The site on this alphaproteobacterial response regulator receiver domain-containing protein poses a mixed chemical problem. Helices present leucine, valine and phenylalanine among small serines, with acidic side chains and a lysine-bearing loop nearby. A binder has to cover the greasy surface without stranding polar groups away from water or a partner.

The binder is a 115-residue nanobody, numbered sequentially rather than by an antibody scheme. All structures and shifts in binding are computed, and none has been checked by experiment.

Target sequence: MMSTEEKDVVFVLDDDEAVRESLKFSLELEGYAVRTCAEGHELLKHPDLARARCLILDYRMPRMDGFEVLDCLVAQRVGVPVILITSNASDALRRRAERVGVHQVLEKPLSDGALMENIQSLLSS

Starting nanobody: QLQLVESGGGLVQAGGSMRLSCAASRNIATYGAGWHRQAPGKQRELVAKILRDITGYADSVKGRFTISRDNTKNTVYLQMNSLKVEDTAVYYCAAFEFSLLLSYWGQGTQVTVSS

Co-folded model of the target and the binder:
Amino acid sequence: MMSTEEKDVVFVLDDDEAVRESLKFSLELEGYAVRTCAEGHELLKHPDLARARCLILDYRMPRMDGFEVLDCLVAQRVGVPVILITSNASDALRRRAERVGVHQVLEKPLSDGALMENIQSLLSS
Amino acid sequence: QLQLVESGGGLVQAGGSMRLSCAASRNIATYGAGWHRQAPGKQRELVAKILRDITGYADSVKGRFTISRDNTKNTVYLQMNSLKVEDTAVYYCAAFEFSLLLSYWGQGTQVTVSS
């Protein structure tokens, strides 16, 4: 019998410290290895980004919005799958997200389990 | 809107004990909760956290501090034992609402540990 388990790396990009820490705690309980970033520039130069299995990204941030971060990821040829979270998922935002290849757009308030289900779906495909 | 009010702080001798309380204005049973502290001139740091029945602690307080909650009273507690002068700080209660990804903070309560 062989026990091989390497935790999937999930990134959280959010400018709110309490949000970052609370999501980290919740995701770690689900068995993920979690990295948190407060700003897009911190994410884009993070040494573990290349091994990331998922990026959870808040649309609104004060210095660099979620689509600016996505454009930089594309320019750097980083293929991390992205879940974009927003308070208002308009048709225009969903179309823009689809054009840049965002895996899923989730609108707040989130239903129980929605985030974890989307991460699991993303990782099993 | 959720309000959090800390109480129980004050002056205590090193080696002593103190319990902080955080009263929430409504039910927070499904929220994450925690205590943070900020000493003068330092950045605020997480001290203890609780989600459902799972707890976590900063290394500097592990074995000395215990976080708990009483959902019938909408209250989160921090029991602090074997207090040291370096535990002197303003202690803040925080709660996290997962459905909105929102954090809520109390106004803080001063804890001063004298030698």
């Amino acid at each position: 019998m062989m026990s091989t388990e390497e935790k999937d790396v999930v990134f959280v990009l959010d400018d709110d410290e309490a949000v970052r820490e609370s999501l980290k705690f919740s995701l770690e309980l689900e068995g993920y290895a979690v990295r948190t970033c407060a700003e897009g520039h911190e994410l884009l130069k993070h040494p573990d980004l290349a091994r990331a299995r998922c990026l959870i990204l808040d649309y609104r941030m004060p210095r660099m919005d979620g689509f600016e971060v996505l454009d930089c990821l594309v320019a750097q040829r980083v293929g991390v799958p992205v879940i974009l979270i927003t308070s208002n998922a308009s048709d225009a935002l969903r179309r823009r997200a689809e054009r840049v290849g965002v895996h899923q757009v989730l609108e707040k308030p989130l239903s129980d389990g929605a985030l974890m289900e989307n991460i699991q779906s993303l990782l099993s495909s | 809107q959720l309000q959090l009010v800390e109480s129980g702080g004050g002056l205590v001798q090193a080696g002593g004990s103190m319990r902080l309380s955080c009263a929430a204005s409504r039910n927070i049973a499904t929220y994450g909760a925690g205590w943070h502290r900020q000493a003068p001139g330092k950045q605020r740091e997480l001290v203890a956290k609780i989600l459902r029945d799972i707890t976590g602690y900063a290394d500097s307080v592990k074995g000395r501090f215990t976080i708990s909650r009483d959902n019938t009273k909408n209250t989160v507690y921090l029991q602090m034992n074997s207090l040291k002068v370096e535990d002197t700080a303003v202690y803040y209660c925080a709660a996290f609402e997962f459905s909105l990804l929102l954090s809520y903070w109390g106004q803080g309560t001063q804890v001063t540990v004298s030698s």

At the start, the binder's CDR2 covers target Phe25, Ser26 and Leu29, while CDR3 spans the helix around target Leu23 and the loop from Lys108 to Leu110. Each step changes the incumbent, the best design so far.

## Step 1: Leu101Met

Versus the incumbent, Leu101Met is predicted to bind about equally well. In this CDR3 position, flexible methionine meets target Leu23, Ile85, Lys108 and Leu110, just as branched leucine does. A salt bridge appears between binder Arg44 and target Glu17 without evident benefit, and leucine stays.

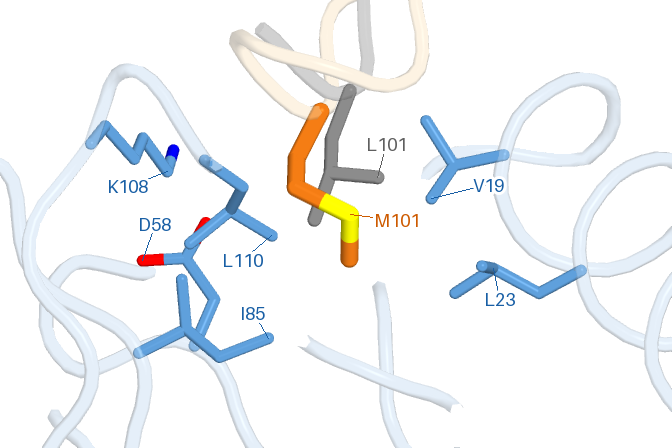
Leu101Met, with the old side chain gray, the new one orange, and target residues including Leu23, Ile85, Lys108 and Leu110 blue. In every panel, a dashed line is a polar contact in that particular model; the text counts only contacts that most of the models share.

## Step 2: Phe96Trp

Against the target, Phe96Trp makes for a far worse predicted binder. The CDR3 phenylalanine rests on target Val19, Ser22 and Leu23, whereas the tryptophan variant cannot be placed reliably. The larger ring may not fit against the helix, and the change is dropped.

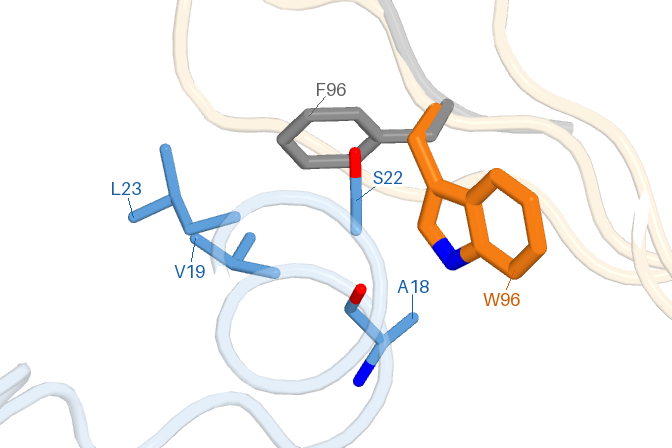
Phe96Trp beside target Ala18, Val19, Ser22 and Leu23.

## Step 3: Ser99Asp

After Ser99Asp, the nanobody is expected to bind more loosely. Ser99 in CDR3 shares a backbone-to-backbone hydrogen bond with target Leu110, and the variant has no dependable pose. Aspartate could make the same bond, so its charge near target Asp112 may be the difficulty. Serine stays.

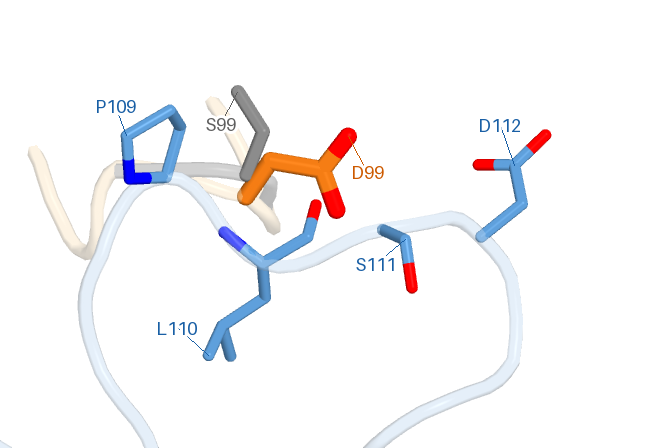
Ser99Asp, laid onto the earlier design's pose, with target Pro109, Leu110, Ser111 and Asp112.

## Step 4: Gly32Val

On this prediction, Gly32Val would make binding much stronger. The CDR1 glycine has no lasting contact, while valine reaches target Ser22. In the binder's framework, His36 and the Leu46 backbone gain hydrogen bonds to target Glu17, and Leu46 meets target Glu21. Binder Leu51 and Phe98 leave target Ser26.

Valine plausibly fills a gap and helps seat the framework against the helix. This variant becomes the incumbent.

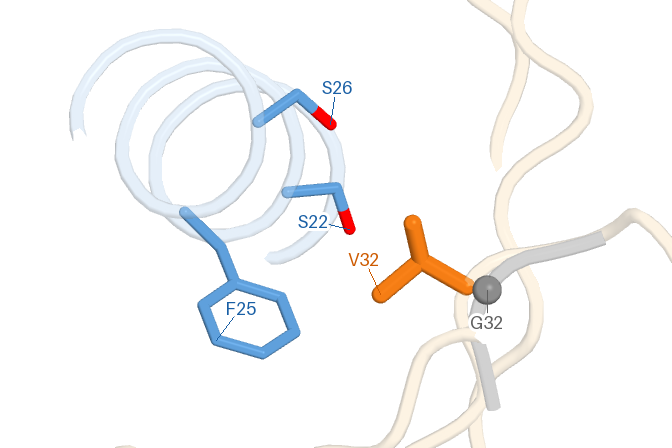
Gly32Val with target Ser22, Phe25 and Ser26.

## Step 5: Phe96Ala

The Phe96Ala variant is computed to bind far less tightly than the incumbent. Alanine touches only target Ala18, giving up the ring's hold on Val19, Ser22 and Leu23. Other CDR3 contacts rearrange around target Ser26 and Lys108 but apparently cannot replace that buried hydrophobic surface. Phenylalanine stays.

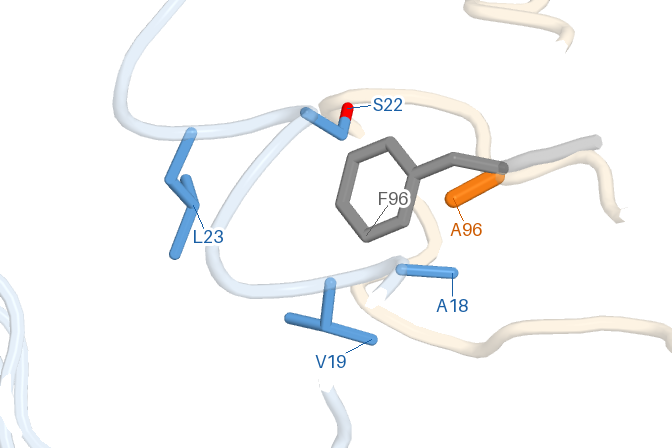
Phe96Ala with target Ala18, Val19, Ser22 and Leu23.

## Step 6: Phe98Val

Compared with the incumbent, Phe98Val binds worse in the model. This CDR3 phenylalanine now lies against target Leu23, Leu115 and Met116, whereas valine only grazes Leu110. Binder Leu101 also loses target Leu110. Valine may be too short for this patch and is not kept.

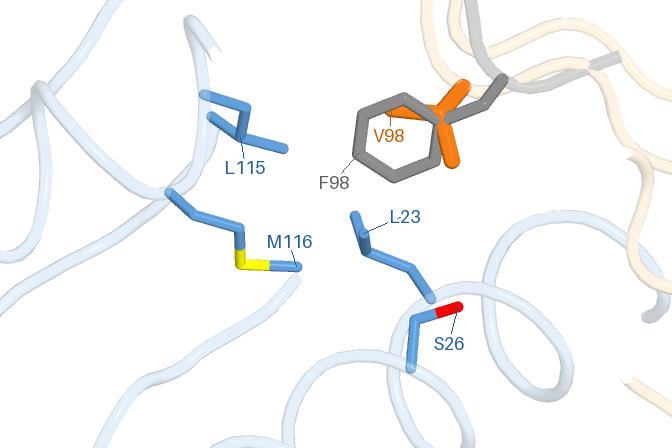
Phe98Val near target Leu23, Ser26, Leu115 and Met116.

## Step 7: Phe96Trp

Phe96Trp, now alongside Val32, makes for a much poorer predicted binder. Phenylalanine's contacts with target Val19, Ser22 and Leu23 again give way to an uncertain pose. Val32 seemingly creates no room for the larger ring, so the incumbent stands.

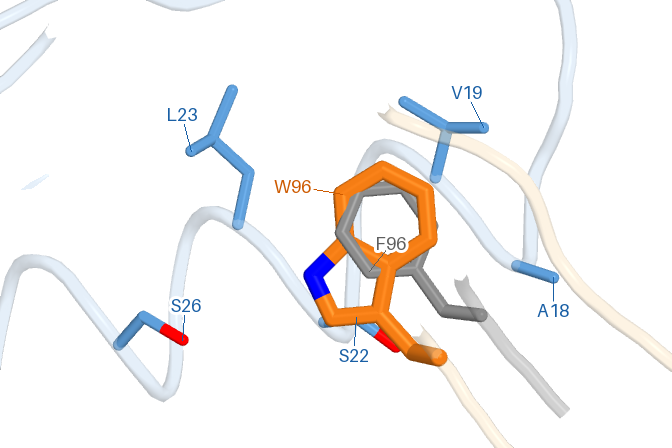
Phe96Trp with target Ala18, Val19, Ser22, Leu23 and Ser26.

## Step 8: Val32Tyr

After Val32Tyr, modelled binding is looser. Tyrosine keeps valine's contact with target Ser22 and adds Glu21 and Phe25. However, binder Leu46 loses its backbone hydrogen bond to target Glu17, and binder Leu101 leaves target Leu110. The bulky ring may prop the surfaces apart even as it touches more of the helix. Valine stays.

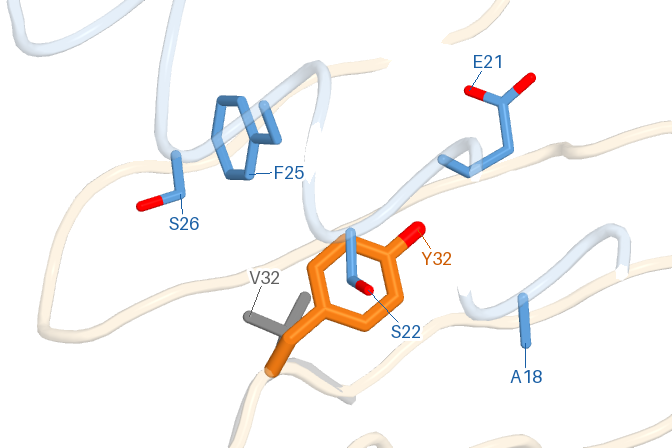
Val32Tyr among target Ala18, Glu21, Ser22, Phe25 and Ser26.

## Step 9: Phe96Tyr

By this prediction, Phe96Tyr would weaken binding. The ring still covers target Val19, Ser22 and Leu23, but binder His36 and Leu46 lose their hydrogen bonds to target Glu17, and binder Leu101 loses target Leu23. Accommodating the added hydroxyl may shift the binder, and the change is set aside.

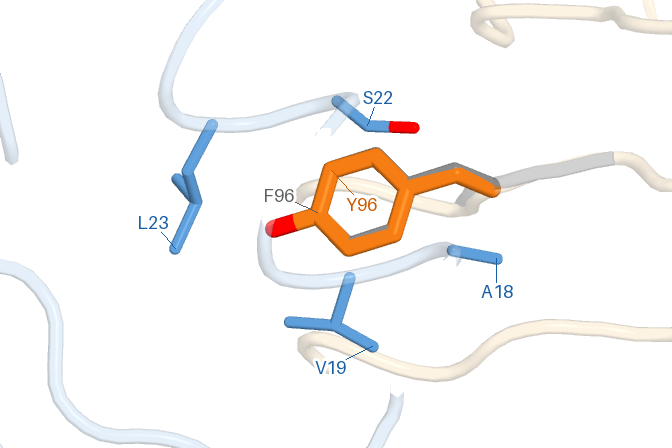
Phe96Tyr beside target Ala18, Val19, Ser22 and Leu23.

## Step 10: Leu101Met

With Val32 present, the Leu101Met variant is predicted to bind more tightly than the incumbent. Leucine here touches target Leu23, Ile85 and Leu110. Methionine keeps these and adds Lys108, while binder Phe98 regains target Ser26.

In step 1, leucine already reached target Lys108, which may be why the longer chain offered nothing then. Met101 is carried forward.

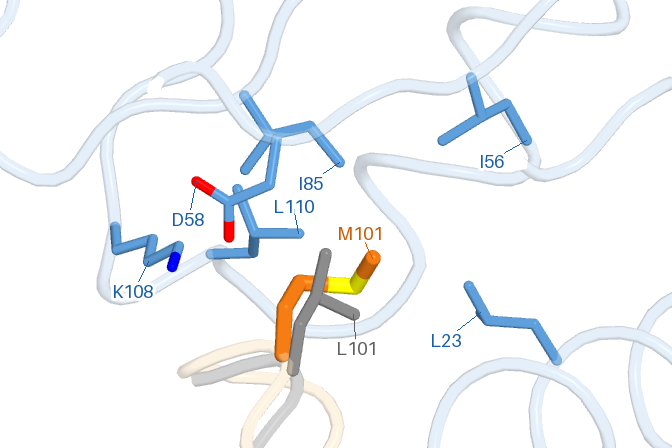
Leu101Met among target Leu23, Ile56, Asp58, Ile85, Lys108 and Leu110.

## Step 11: Ile50Leu

Versus the incumbent, Ile50Leu is expected to bind about as well. Either isomer at this CDR2 position only brushes target Phe25, so branching probably matters little. Contacts of binder Lys49 with target Glu21 and binder Ser103 with target Ala18 lapse at no clear cost. Isoleucine stays.

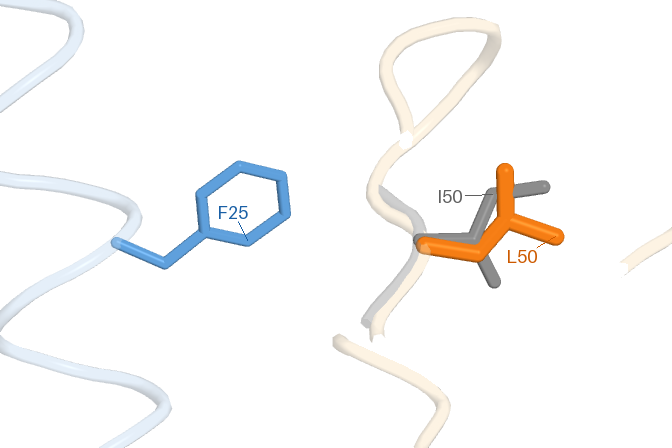
Ile50Leu with target Phe25.

## Step 12: Phe96Val

Against this target, Phe96Val gives a worse binder in the model. Valine keeps target Val19 and Ser22 and adds Ala18, but misses Leu23. Binder Met101 trades target Leu110 for Val19, and binder Trp105 loses its hydrogen bond to target Asp16. A small hydrophobe seems only a partial substitute for the ring, which is retained.

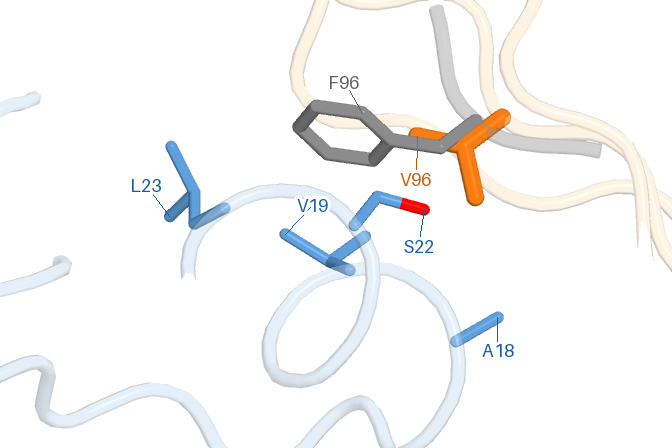
Phe96Val near target Ala18, Val19, Ser22 and Leu23.

## Step 13: Phe96Trp

After Phe96Trp, with Val32 and Met101 in place, predicted binding is far looser. No trustworthy pose replaces phenylalanine's fit on target Val19, Ser22 and Leu23. The same result across backgrounds suggests a local limit on size or shape, and the incumbent stands.

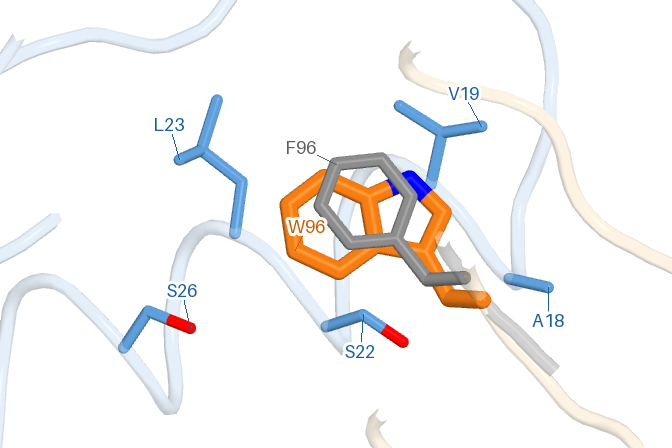
Phe96Trp beside target Ala18, Val19, Ser22, Leu23 and Ser26.

## Step 14: Phe96Lys

As computed, Phe96Lys would make binding much weaker. The variant has no reliable placement, so its contacts are unknown. Lysine would presumably bury a charge where the ring meets target Val19, Ser22 and Leu23, none of which can neutralize it. Phenylalanine stays.

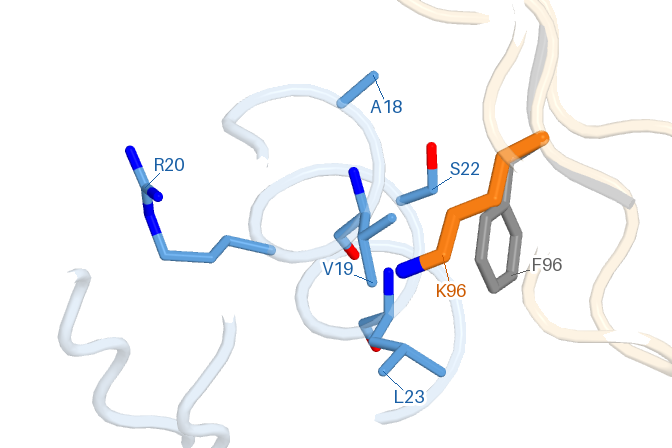
Phe96Lys, laid onto the earlier design's pose, with target Ala18, Val19, Arg20, Ser22 and Leu23.

## Step 15: Phe98Trp

The Phe98Trp variant is modelled to bind about as tightly as the incumbent. Tryptophan keeps phenylalanine's contacts with target Leu23 and Ser26 and adds Met116. Binder His36 also gains target Ala18, and binder Met101 gains target Leu115. There appears to be room for a larger ring but no reward, so it is not adopted.

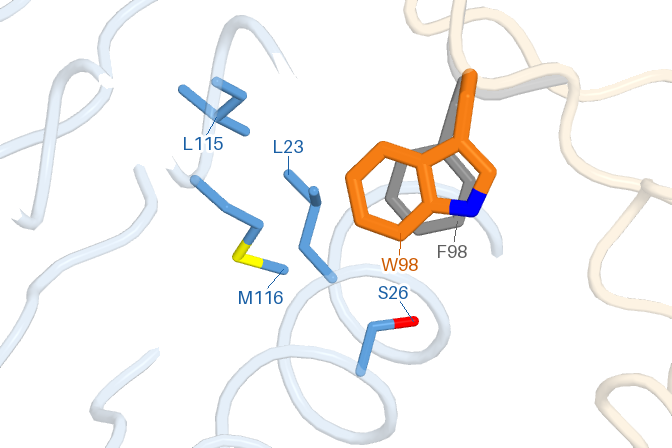
Phe98Trp with target Leu23, Ser26, Leu115 and Met116.

## Step 16: Ala33Val

Relative to the incumbent, Ala33Val is predicted to bind better. Neither residue at this CDR1 position holds a contact with the target, and binder Arg44, Lys49 and Ser103 lose packing against target Glu17, Glu21 and Ala18, respectively. The contacts do not explain the gain, though valine might steady the nanobody's own fold. Val33 is carried forward.

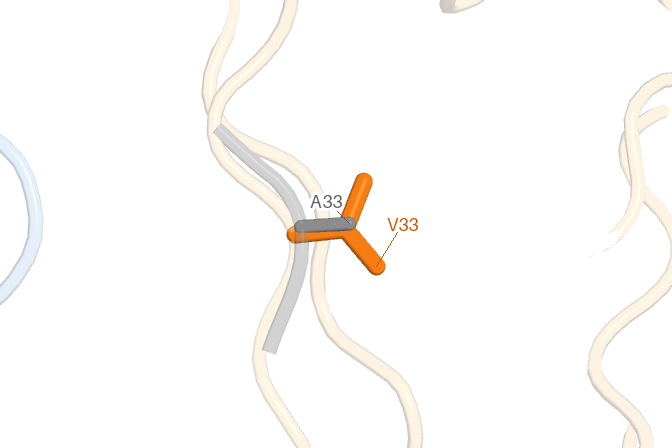
Ala33Val, with no target residue close enough to be drawn.

## Step 17: Phe98Leu

Against the target, Phe98Leu leaves predicted binding essentially unchanged. Phenylalanine sits against target Leu23, Ser26, Leu115 and Met116, while leucine only skims Leu23, Leu110 and Leu115. Binder Met101 also loses target Leu110. These losses resemble those with valine, so the contacts do not fully explain why leucine is tolerated, though its extra reach may help. Phenylalanine stays.

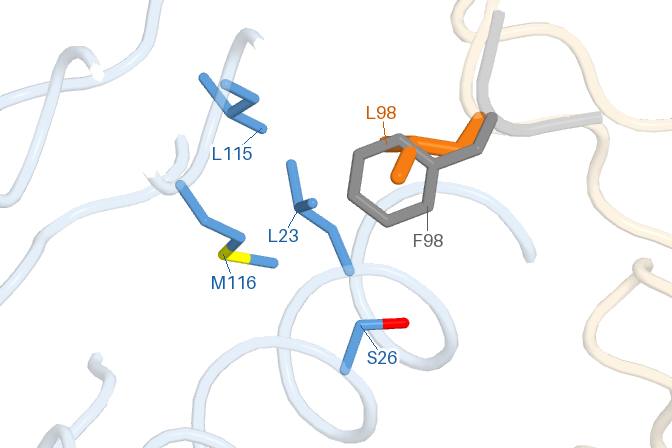
Phe98Leu beside target Leu23, Ser26, Leu115 and Met116.

## The resulting design

The best design combines Gly32Val, Ala33Val and Leu101Met. It is predicted to bind far better than the start, and its interface is modelled with confidence.

Final sequence: QLQLVESGGGLVQAGGSMRLSCAASRNIATYVVGWHRQAPGKQRELVAKILRDITGYADSVKGRFTISRDNTKNTVYLQMNSLKVEDTAVYYCAAFEFSLMLSYWGQGTQVTVSS

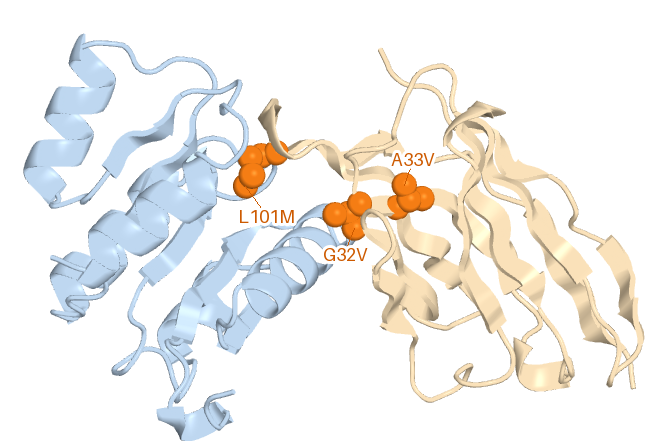
The whole final complex, with the target pale blue, the binder pale orange and the side chains that differ from the start as orange spheres.

## What this target wants

The predictions favor a hydrophobic CDR3 centered on binder Phe96, which covers target Val19, Ser22 and Leu23. Binder position 98 is more forgiving, accepting phenylalanine, tryptophan or leucine. In CDR1, valine is preferred both at 32, against target Ser22, and at 33, without direct contact. Once Val32 is present, methionine is favored at 101, reaching target Leu23, Ile85, Lys108 and Leu110.

Around this core, CDR2 covers target Phe25 and Leu29. Binder His36, Arg44 and Leu46 engage target Glu17, binder Ser103 and Trp105 bond to target Asp16, and the CDR3 backbone pairs with target Lys108 and Leu110. Most of these contacts are not tested individually.

The predictions argue against smaller, larger or more polar replacements for binder Phe96, and against glycine or tyrosine at 32, valine at 98 and aspartate at 99. They favor side chains that fit the available space over those that simply touch more of the target.